Reading an antibody interface through single edits

The surface this antibody covers runs from a helix, across the edge of a sheet, to a loop containing two cysteines, with several basic side chains around its rim. It belongs to a putative Se/S carrier protein-like domain-containing protein from Eubacteriales.

Target sequence: MERKYMKDNYYIAVFQSRNHSVQLYQYLSRQKYTQYELISTPCRIKAGCSYSIKFTDIKDYDLLKNIADKSNKNIYALYEVTRQNGKRVLNKLDI

Starting antibody Fv: VH: EVQLVQSGAEVKKPGSSVKVSCKASGYTFTDNYMHWVRQAPGQGLEWIGEIDPEDGDTNYNQKFKDRATLTVDKSTSTAYMELSSLRSEDTAVYYCARFGDTDDDYSVFDIWGQGTLVTVSS VL: DIQMTQSPSSVSASVGDRVTITCKASQGVSSELAWYQQKPGKSPKLLIYADGNRASGVPSRFSDSGSGTDFTLTISSLQPEDFATYFCQQNIILPITFGGGTKVEIK

A model of the two together, with the target as the first chain:
């Protein structure tokens, strides 16, 4: 494995409300936390059109959860995302 | 092939209601939110609301919340938009649009119905 | 509500011209902006979505630039089939809102 281990998997934190995820992302962006991205929530997780917060290192979850809890923007679910044959595979994680 | 086919044009009197249908085919109807958008003649697009076809959960543009009702019939893969208390300014083409995942991390309006002209006149 | 302001409202151009259309959001929309093409009597067609991604089958002459509040759609070499109205859309904050549209007319 000397060469490049390209880590394709990432994590998404799913919120109960679109406004919660967007408002939290805007706050994270203003505070210069660049490890977090705003993405569309995969329709398979919630058929509702919503947004989720993406990050690539699981260590960044604790900071995100702490900020979310302080803001009363509770995280509904956490998923690990991998790809199989170019398609996203969603693995729900315990939180 | 994924398609959204809407009901035909309607002429309505002020104060009445209209119900526009949107039949989906070529995909699993309950996998994607359905949105409704209208376009008055010579004007831009205006979002009415969205519905989760799995459980019927909705979000409305506040402008329409008291007059618009979005529903689905899962057995026929059909979404409906009903607008009540019609006025002349409700004259528009009404579109349904599917909100679908890309191969990226984004979701988009990837499929649109052909539109339904609703004319409100006395 | 996020207001989306497009300019110009119309433009006349010749085949081969470079056409630019601007869209300004009243609040930051990050890179979560989409562009649509609508031909007369037809439903809208997605051209470009978040982070400048072109939808499948959209020619490379269509591109966008910008982020936050200010975005520009560019048609690098106008073709006859590009006669249409173009509008931007944000989906970051409900209600979903669209720009007022820019009609591109071929001279």
């Amino acid at each position: 494995m000397e060469r490049k281990y390209m880590k394709d998997n990432y994590y998404i934190a799913v919120f109960q409300s679109r406004n919660h995820s967007v408002q939290l992302y805007q706050y994270l962006s203003r505070q210069k936390y660049t490890q977090y991205e705003l993405i569309s929530t995969p329709c398979r997780i919630k058929a509702g059109c919503s947004y989720s917060i993406k990050f690539t290192d699981i260590k960044d979850y604790d900071l995100l959860k702490n900020i979310a809890d302080k803001s009363n923007k509770n995280i509904y679910a956490l998923y690990e995302v991998t790809r199989q044959n170019g398609k996203r595979v969603l693995n729900k994680l315990d939180i | 092939e994924v398609q959204l086919v809407q009901s035909g044009a309607e002429v309505k009197k002020p104060g009445s209601s209209v119900k526009v249908s949107c039949k989906a085919s070529g995909y699993t109807f309950t996998d994607n939110y359905m949105h409704w958008v209208r376009q008055a003649p010579g004007q831009g697009l205006e979002w009415i609301g969205e519905i989760d076809p799995e459980d019927g959960d909705t979000n409305y543009n506040q402008k329409f919340k008291d007059r618009a009702t979005l529903t689905v019939d899962k057995s026929t893969s059909t979404a409906y938009m009903e607008l009540s208390s019609l006025r002349s300014e409700d004259t528009a083409v009404y579109y349904c649009a599917r909100f679908g995942d890309t191969d990226d991390d984004y979701s988009v309006f990837d499929i649109w119905g052909q539109g339904t002209l609703v004319t409100v006149s006395s | 509500d996020i207001q989306m302001t497009q300019s110009p409202s119309s433009v006349s151009a010749s085949v081969g011209d470079r056409v630019t259309i601007t869209c300004k959001a009243s609040q930051g929309v990050s890179s979560e902006l989409a562009w649509y093409q609508q031909k007369p009597g037809k439903s809208p067609k997605l051209l470009i979505y978040a982070d400048g991604n072109r939808a499948s089958g959209v020619p490379s002459r269509f591109s966008d630039s910008g982020s936050g509040t200010d975005f520009t759609l560019t048609i690098s070499s106008l073709q006859p089939e590009d006669f249409a109205t173009y509008f931007c859309q944000q989906n970051i904050i409900l209600p979903i809102t669209f720009g007022g549209g820019t009609k591109v007319e071929i001279k």

HC and LC mark the antibody's heavy and light chains, and residues with neither label are the target's. Numbering is sequential along each chain. All structures and changes in binding described here are computed, with no measurement to confirm them.

At the start, HC Asp101 and HC Asp105 pair with Arg88, and the latter also reaches Lys54. HC Tyr33 and HC Phe99 lie against the loop at Cys49, while CDR-L3 meets the helix at Arg18 and Val22. Each design is compared with the best so far, called the parent sequence.

Q: LC Asn91 in CDR-L3 hydrogen-bonds to Arg18 through its side chain, and to Arg18 and Tyr51 through its backbone. What does LC N91Y do?

A: The design is inferior by the score, and its binding geometry is uncertain. A bulky ring probably cannot reproduce the short amide's hydrogen bond.

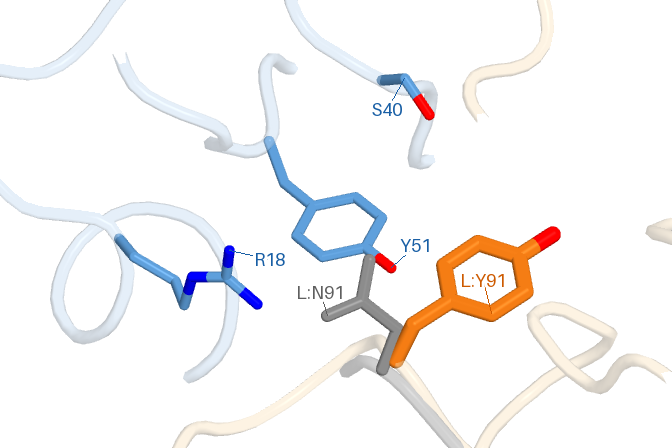
LC N91Y laid onto the parent's pose near Arg18, Ser40 and Tyr51, with the old side chain gray, the new one orange and target residues blue. Throughout, dashed lines are the polar contacts of just the one model drawn; the description keeps to bonds found in a majority of the models.

Q: LC Ser30 in CDR-L1 only grazes Tyr25 on the helix. How does LC S30F fare?

A: It is far superior by the score and becomes the parent sequence. The ring rests against Val22, Tyr25, Gln26 and Leu38, likely burying a largely nonpolar patch that serine leaves uncovered. LC Ile92 trades Leu38 for Tyr51, and LC Asn91 gains contact with Cys49.

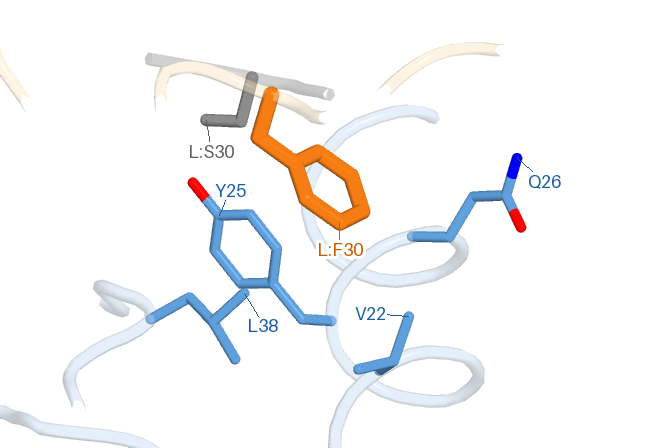
LC S30F with Val22, Tyr25, Gln26 and Leu38.

Q: HC Asp101 in CDR-H3 touches Pro42 and Cys43, hydrogen-bonds to the Cys43 backbone and pairs with Arg88. What follows from HC D101E?

A: The edit is predicted to be strongly deleterious. No reliable complex emerges. The charge is unchanged, so the extra methylene may push the carboxylate out of register with its partners.

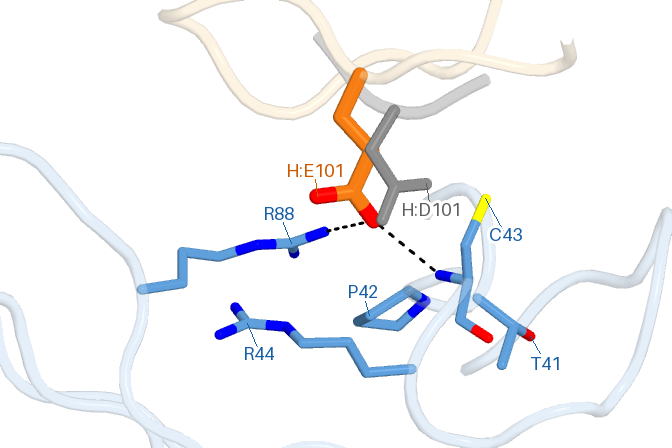
HC D101E with Pro42, Cys43 and Arg88.

Q: HC Ser107 in CDR-H3 uses its backbone to hydrogen-bond with Ser40. What about HC S107H?

A: This design is far inferior by the score and cannot be placed with confidence. A backbone bond requires close approach, which an imidazole ring may obstruct.

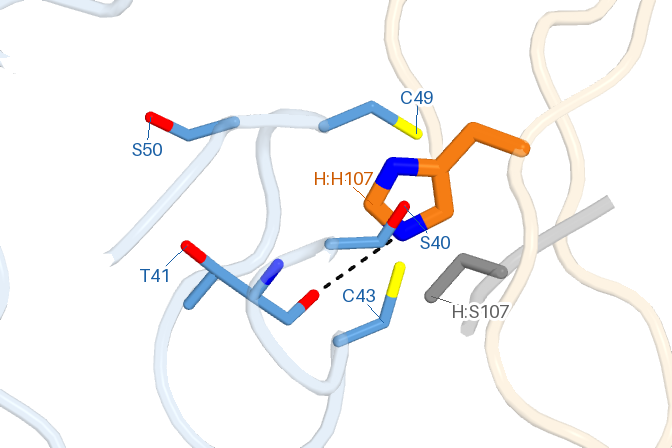
HC S107H with Ser40, Thr41 and Cys49.

Q: LC Ile96 in CDR-L3 lightly brushes Cys49. What happens with LC I96F?

A: The prediction is strongly deleterious, with no dependable binding geometry. A light contact need not mean spare room, and the rigid ring may not fit.

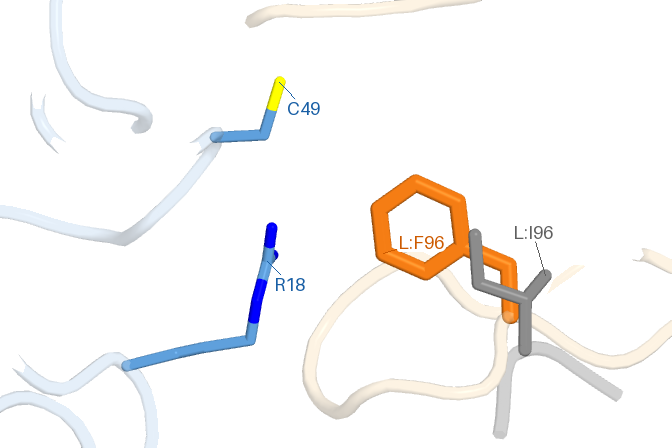
LC I96F with Arg18 and Cys49.

Q: HC Gly100 in CDR-H3 makes marginal contact with Cys43. How does HC G100Y compare?

A: By the score, it is far inferior. The tyrosine finds no lasting target contact, although HC Asp55 gains a salt bridge to Lys46. Glycine may allow a loop shape that tyrosine disfavors.

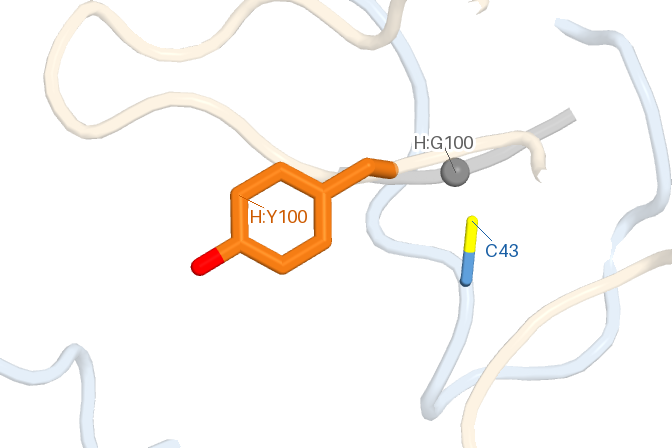
HC G100Y beside Cys43.

Q: HC Phe99 in CDR-H3 lies against Gly48 and Cys49. What is the effect of HC F99K?

A: It is predicted to be strongly deleterious, leaving the complex poorly defined. Lysine probably brings a charge into a sheltered spot suited to a nonpolar ring.

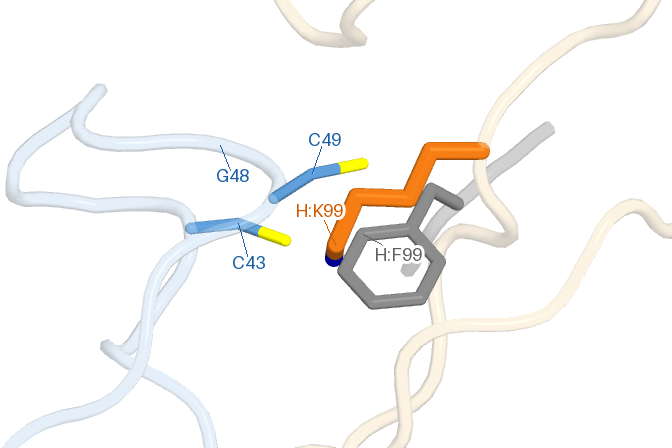
HC F99K with Cys43, Gly48 and Cys49.

Q: HC Gly100 sits just within reach of Cys43. What does HC G100W give?

A: The result is far inferior by the score, and the pose is unreliable. Together with the tyrosine design, this suggests a need for glycine's small size or flexibility.

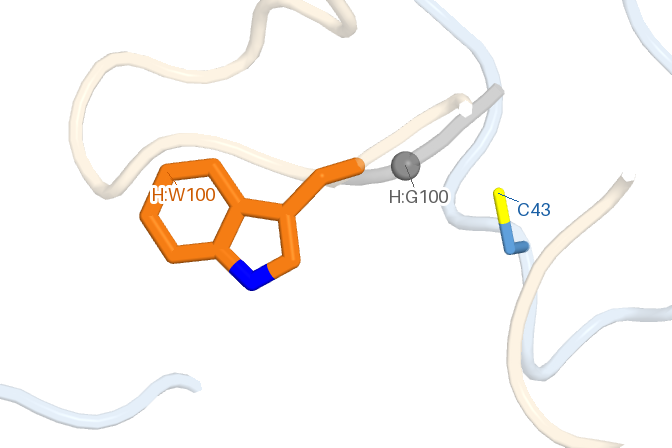
HC G100W beside Cys43.

Q: HC S107L puts a nonpolar side chain on the serine position whose backbone bonds to Ser40. How does it fare?

A: Leucine is predicted to be strongly deleterious, and no clear arrangement emerges. Since histidine fares similarly, added bulk or loss of the hydroxyl is a plausible cause.

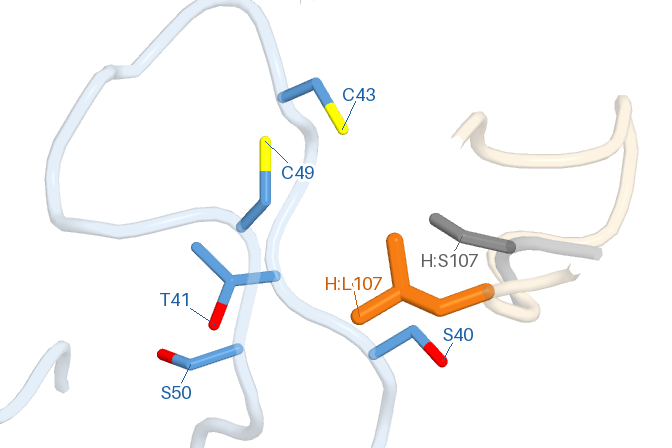
HC S107L with Ser40, Thr41 and Cys49.

Q: HC Asn32 in CDR-H1 has only a faint contact with Cys43. What comes of HC N32Y?

A: It is far inferior by the score. There is no trustworthy pose, and the parent's slight contact does not explain so large a loss.

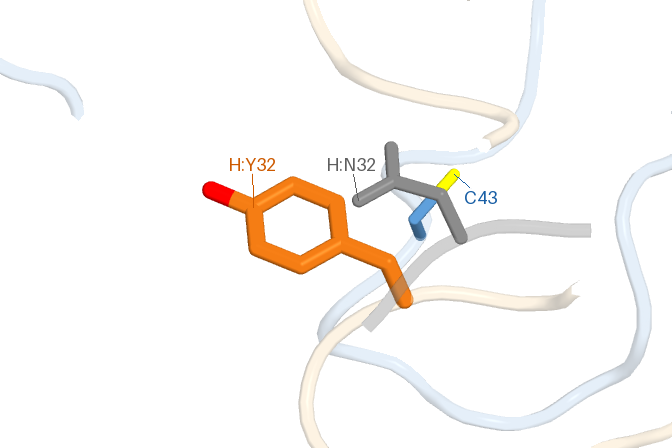
HC N32Y beside Cys43.

Q: HC F99L swaps the ring against Gly48 and Cys49 for a branched hydrocarbon. What is the result?

A: The edit is predicted to be deleterious. Leucine keeps only the Cys49 contact. It costs less than lysine, suggesting that nonpolar character helps but a broad ring helps more.

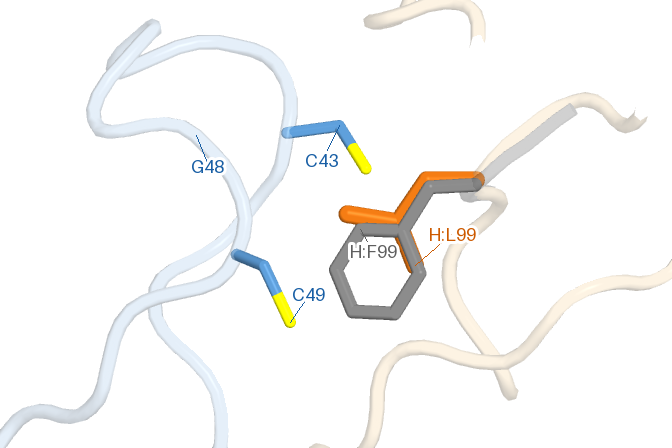
HC F99L with Cys43, Gly48 and Cys49.

Q: HC Tyr33 in CDR-H1 covers Ala47 and Gly48 in the parent sequence. What does HC Y33I change?

A: The design is far inferior by the score. Isoleucine touches Cys49 instead, and LC Asn91 loses its contact there. A flat ring probably covers this stretch of small residues better.

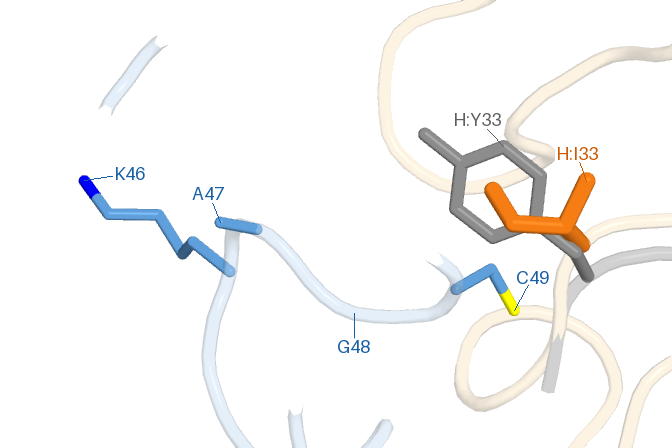
HC Y33I with Lys46, Ala47, Gly48 and Cys49.

Q: HC Tyr106 in CDR-H3 skims Leu38 and Ser40. How does HC Y106I turn out?

A: It is predicted to be strongly deleterious, with uncertain placement on the target. The sparse contacts do not account for this, though the ring may support the antibody's own loop.

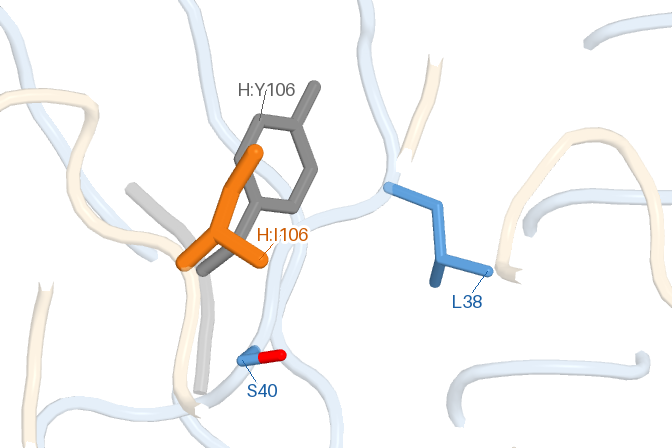
HC Y106I with Leu38 and Ser40.

Q: LC Ile92 in CDR-L3 nestles against Val22 and Tyr51. What about LC I92D?

A: Aspartate is far inferior by the score and yields no convincing complex. Stripping water from a carboxylate beside these hydrophobic surfaces is likely costly.

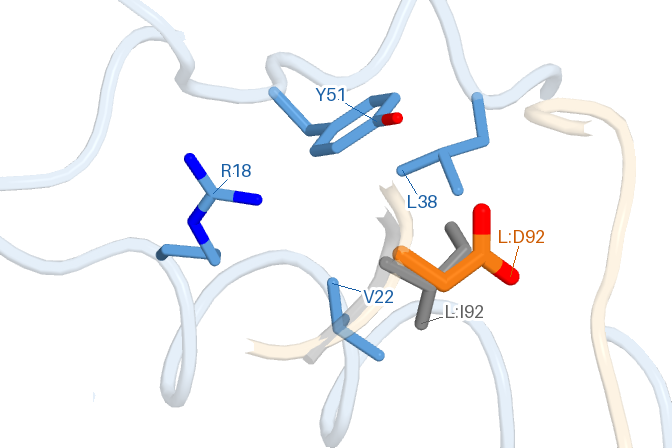
LC I92D laid onto the parent's pose near Val22 and Tyr51.

Q: HC Glu50 in CDR-H2 pairs with Arg18 in the starting design, but in the current parent merely grazes Cys49. What does HC E50I do?

A: The predicted effect is strongly deleterious, and the geometry is unresolved. The parent's contacts offer little explanation, although a polar group may be needed here.

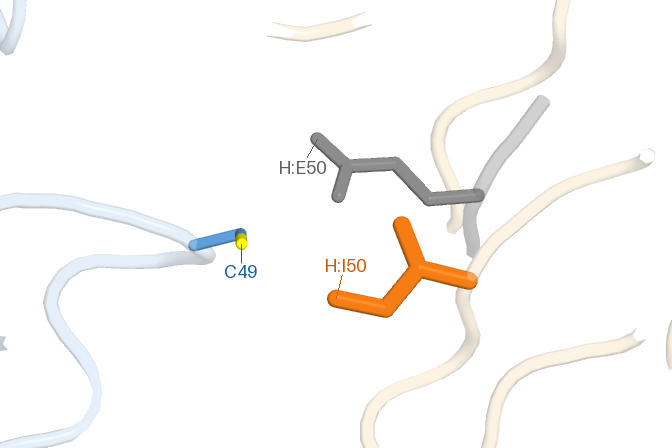
HC E50I beside Cys49.

Q: HC F99W enlarges the ring that meets Gly48 and Cys49. How does it compare?

A: It is superior by the score and joins LC S30F in the parent sequence. Tryptophan lies against Cys49, as HC His35 now does, while LC Asn91 exchanges its Cys49 contact for a backbone hydrogen bond to Tyr51. The ranking of tryptophan over phenylalanine, leucine and lysine suggests a preference for broad aromatic surface.

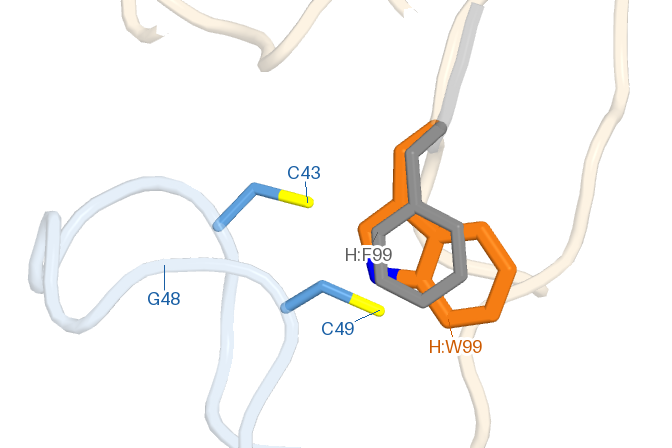
HC F99W with Cys43, Gly48 and Cys49.

Q: LC I92L moves the branch point of the side chain touching Val22 and Tyr51. What follows?

A: The edit is predicted to be neutral and is not carried forward. Leucine keeps both contacts and adds a backbone hydrogen bond to Arg18, while LC Phe30 loses Val22. Either hydrophobic shape seems adequate.

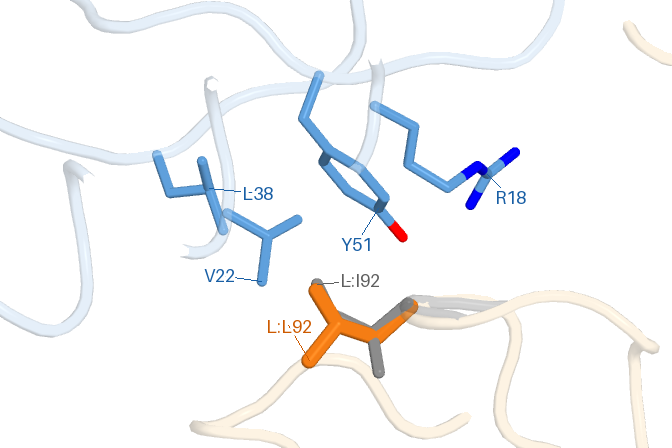
LC I92L with Arg18, Val22 and Tyr51.

Q: LC Glu32 in CDR-L1 leans on Tyr51. What happens with LC E32Y?

A: It is predicted to be beneficial and is kept. Tyrosine contacts both Leu38 and Tyr51 and hydrogen-bonds to the Leu38 backbone, so it probably suits this strand through both ring and hydroxyl. Elsewhere, HC Tyr33 and HC Asp52 engage Lys46, and HC Glu50 bonds to the Cys49 backbone. The contact of HC His35 with Cys49 and the backbone bond of LC Asn91 to Tyr51 disappear.

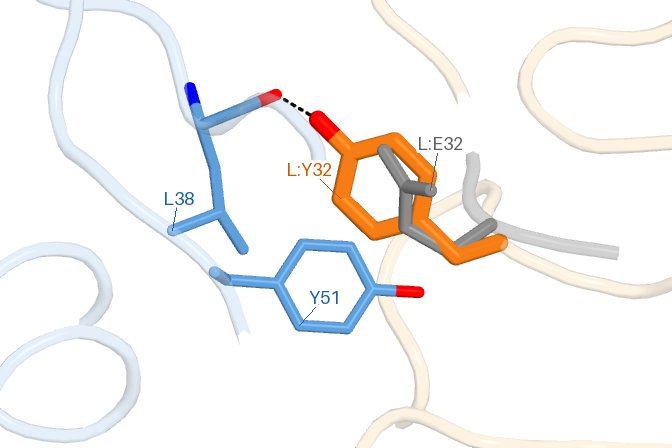
LC E32Y with Leu38 and Tyr51.

The best design overall carries LC S30F, HC F99W and LC E32Y, and is far superior to the start by the score.

Final sequence: VH: EVQLVQSGAEVKKPGSSVKVSCKASGYTFTDNYMHWVRQAPGQGLEWIGEIDPEDGDTNYNQKFKDRATLTVDKSTSTAYMELSSLRSEDTAVYYCARWGDTDDDYSVFDIWGQGTLVTVSS VL: DIQMTQSPSSVSASVGDRVTITCKASQGVFSYLAWYQQKPGKSPKLLIYADGNRASGVPSRFSDSGSGTDFTLTISSLQPEDFATYFCQQNIILPITFGGGTKVEIK

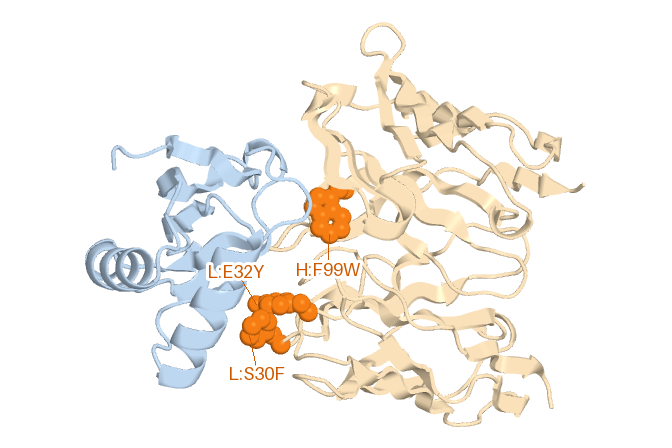
The final complex, with the target pale blue, the antibody pale orange and the side chains that differ from the start as orange spheres.

Against this target, the predictions favor aromatic rings at LC 30 and LC 32 to cover the surface formed by Val22, Tyr25, Leu38 and Tyr51, with isoleucine or leucine beside them at LC 92. They also favor tyrosine at HC 33 and tryptophan at HC 99 against the loop from Lys46 to Cys49. The preferred polar residues are aspartate at HC 101, glutamate at HC 50 and asparagine at LC 91. HC Asp105 keeps its modelled salt bridges to Lys54 and Arg88, though no edit tests it.

The predictions disfavor bulky replacements for HC Gly100 and HC Ser107, the rings tried at HC 32, LC 91 and LC 96, and isoleucine in place of HC Tyr106. They also argue against a charge at HC 99 or LC 92 and a longer acid at HC 101. Added bulk appears to pay only where there is both nonpolar target surface to cover and room to reach it.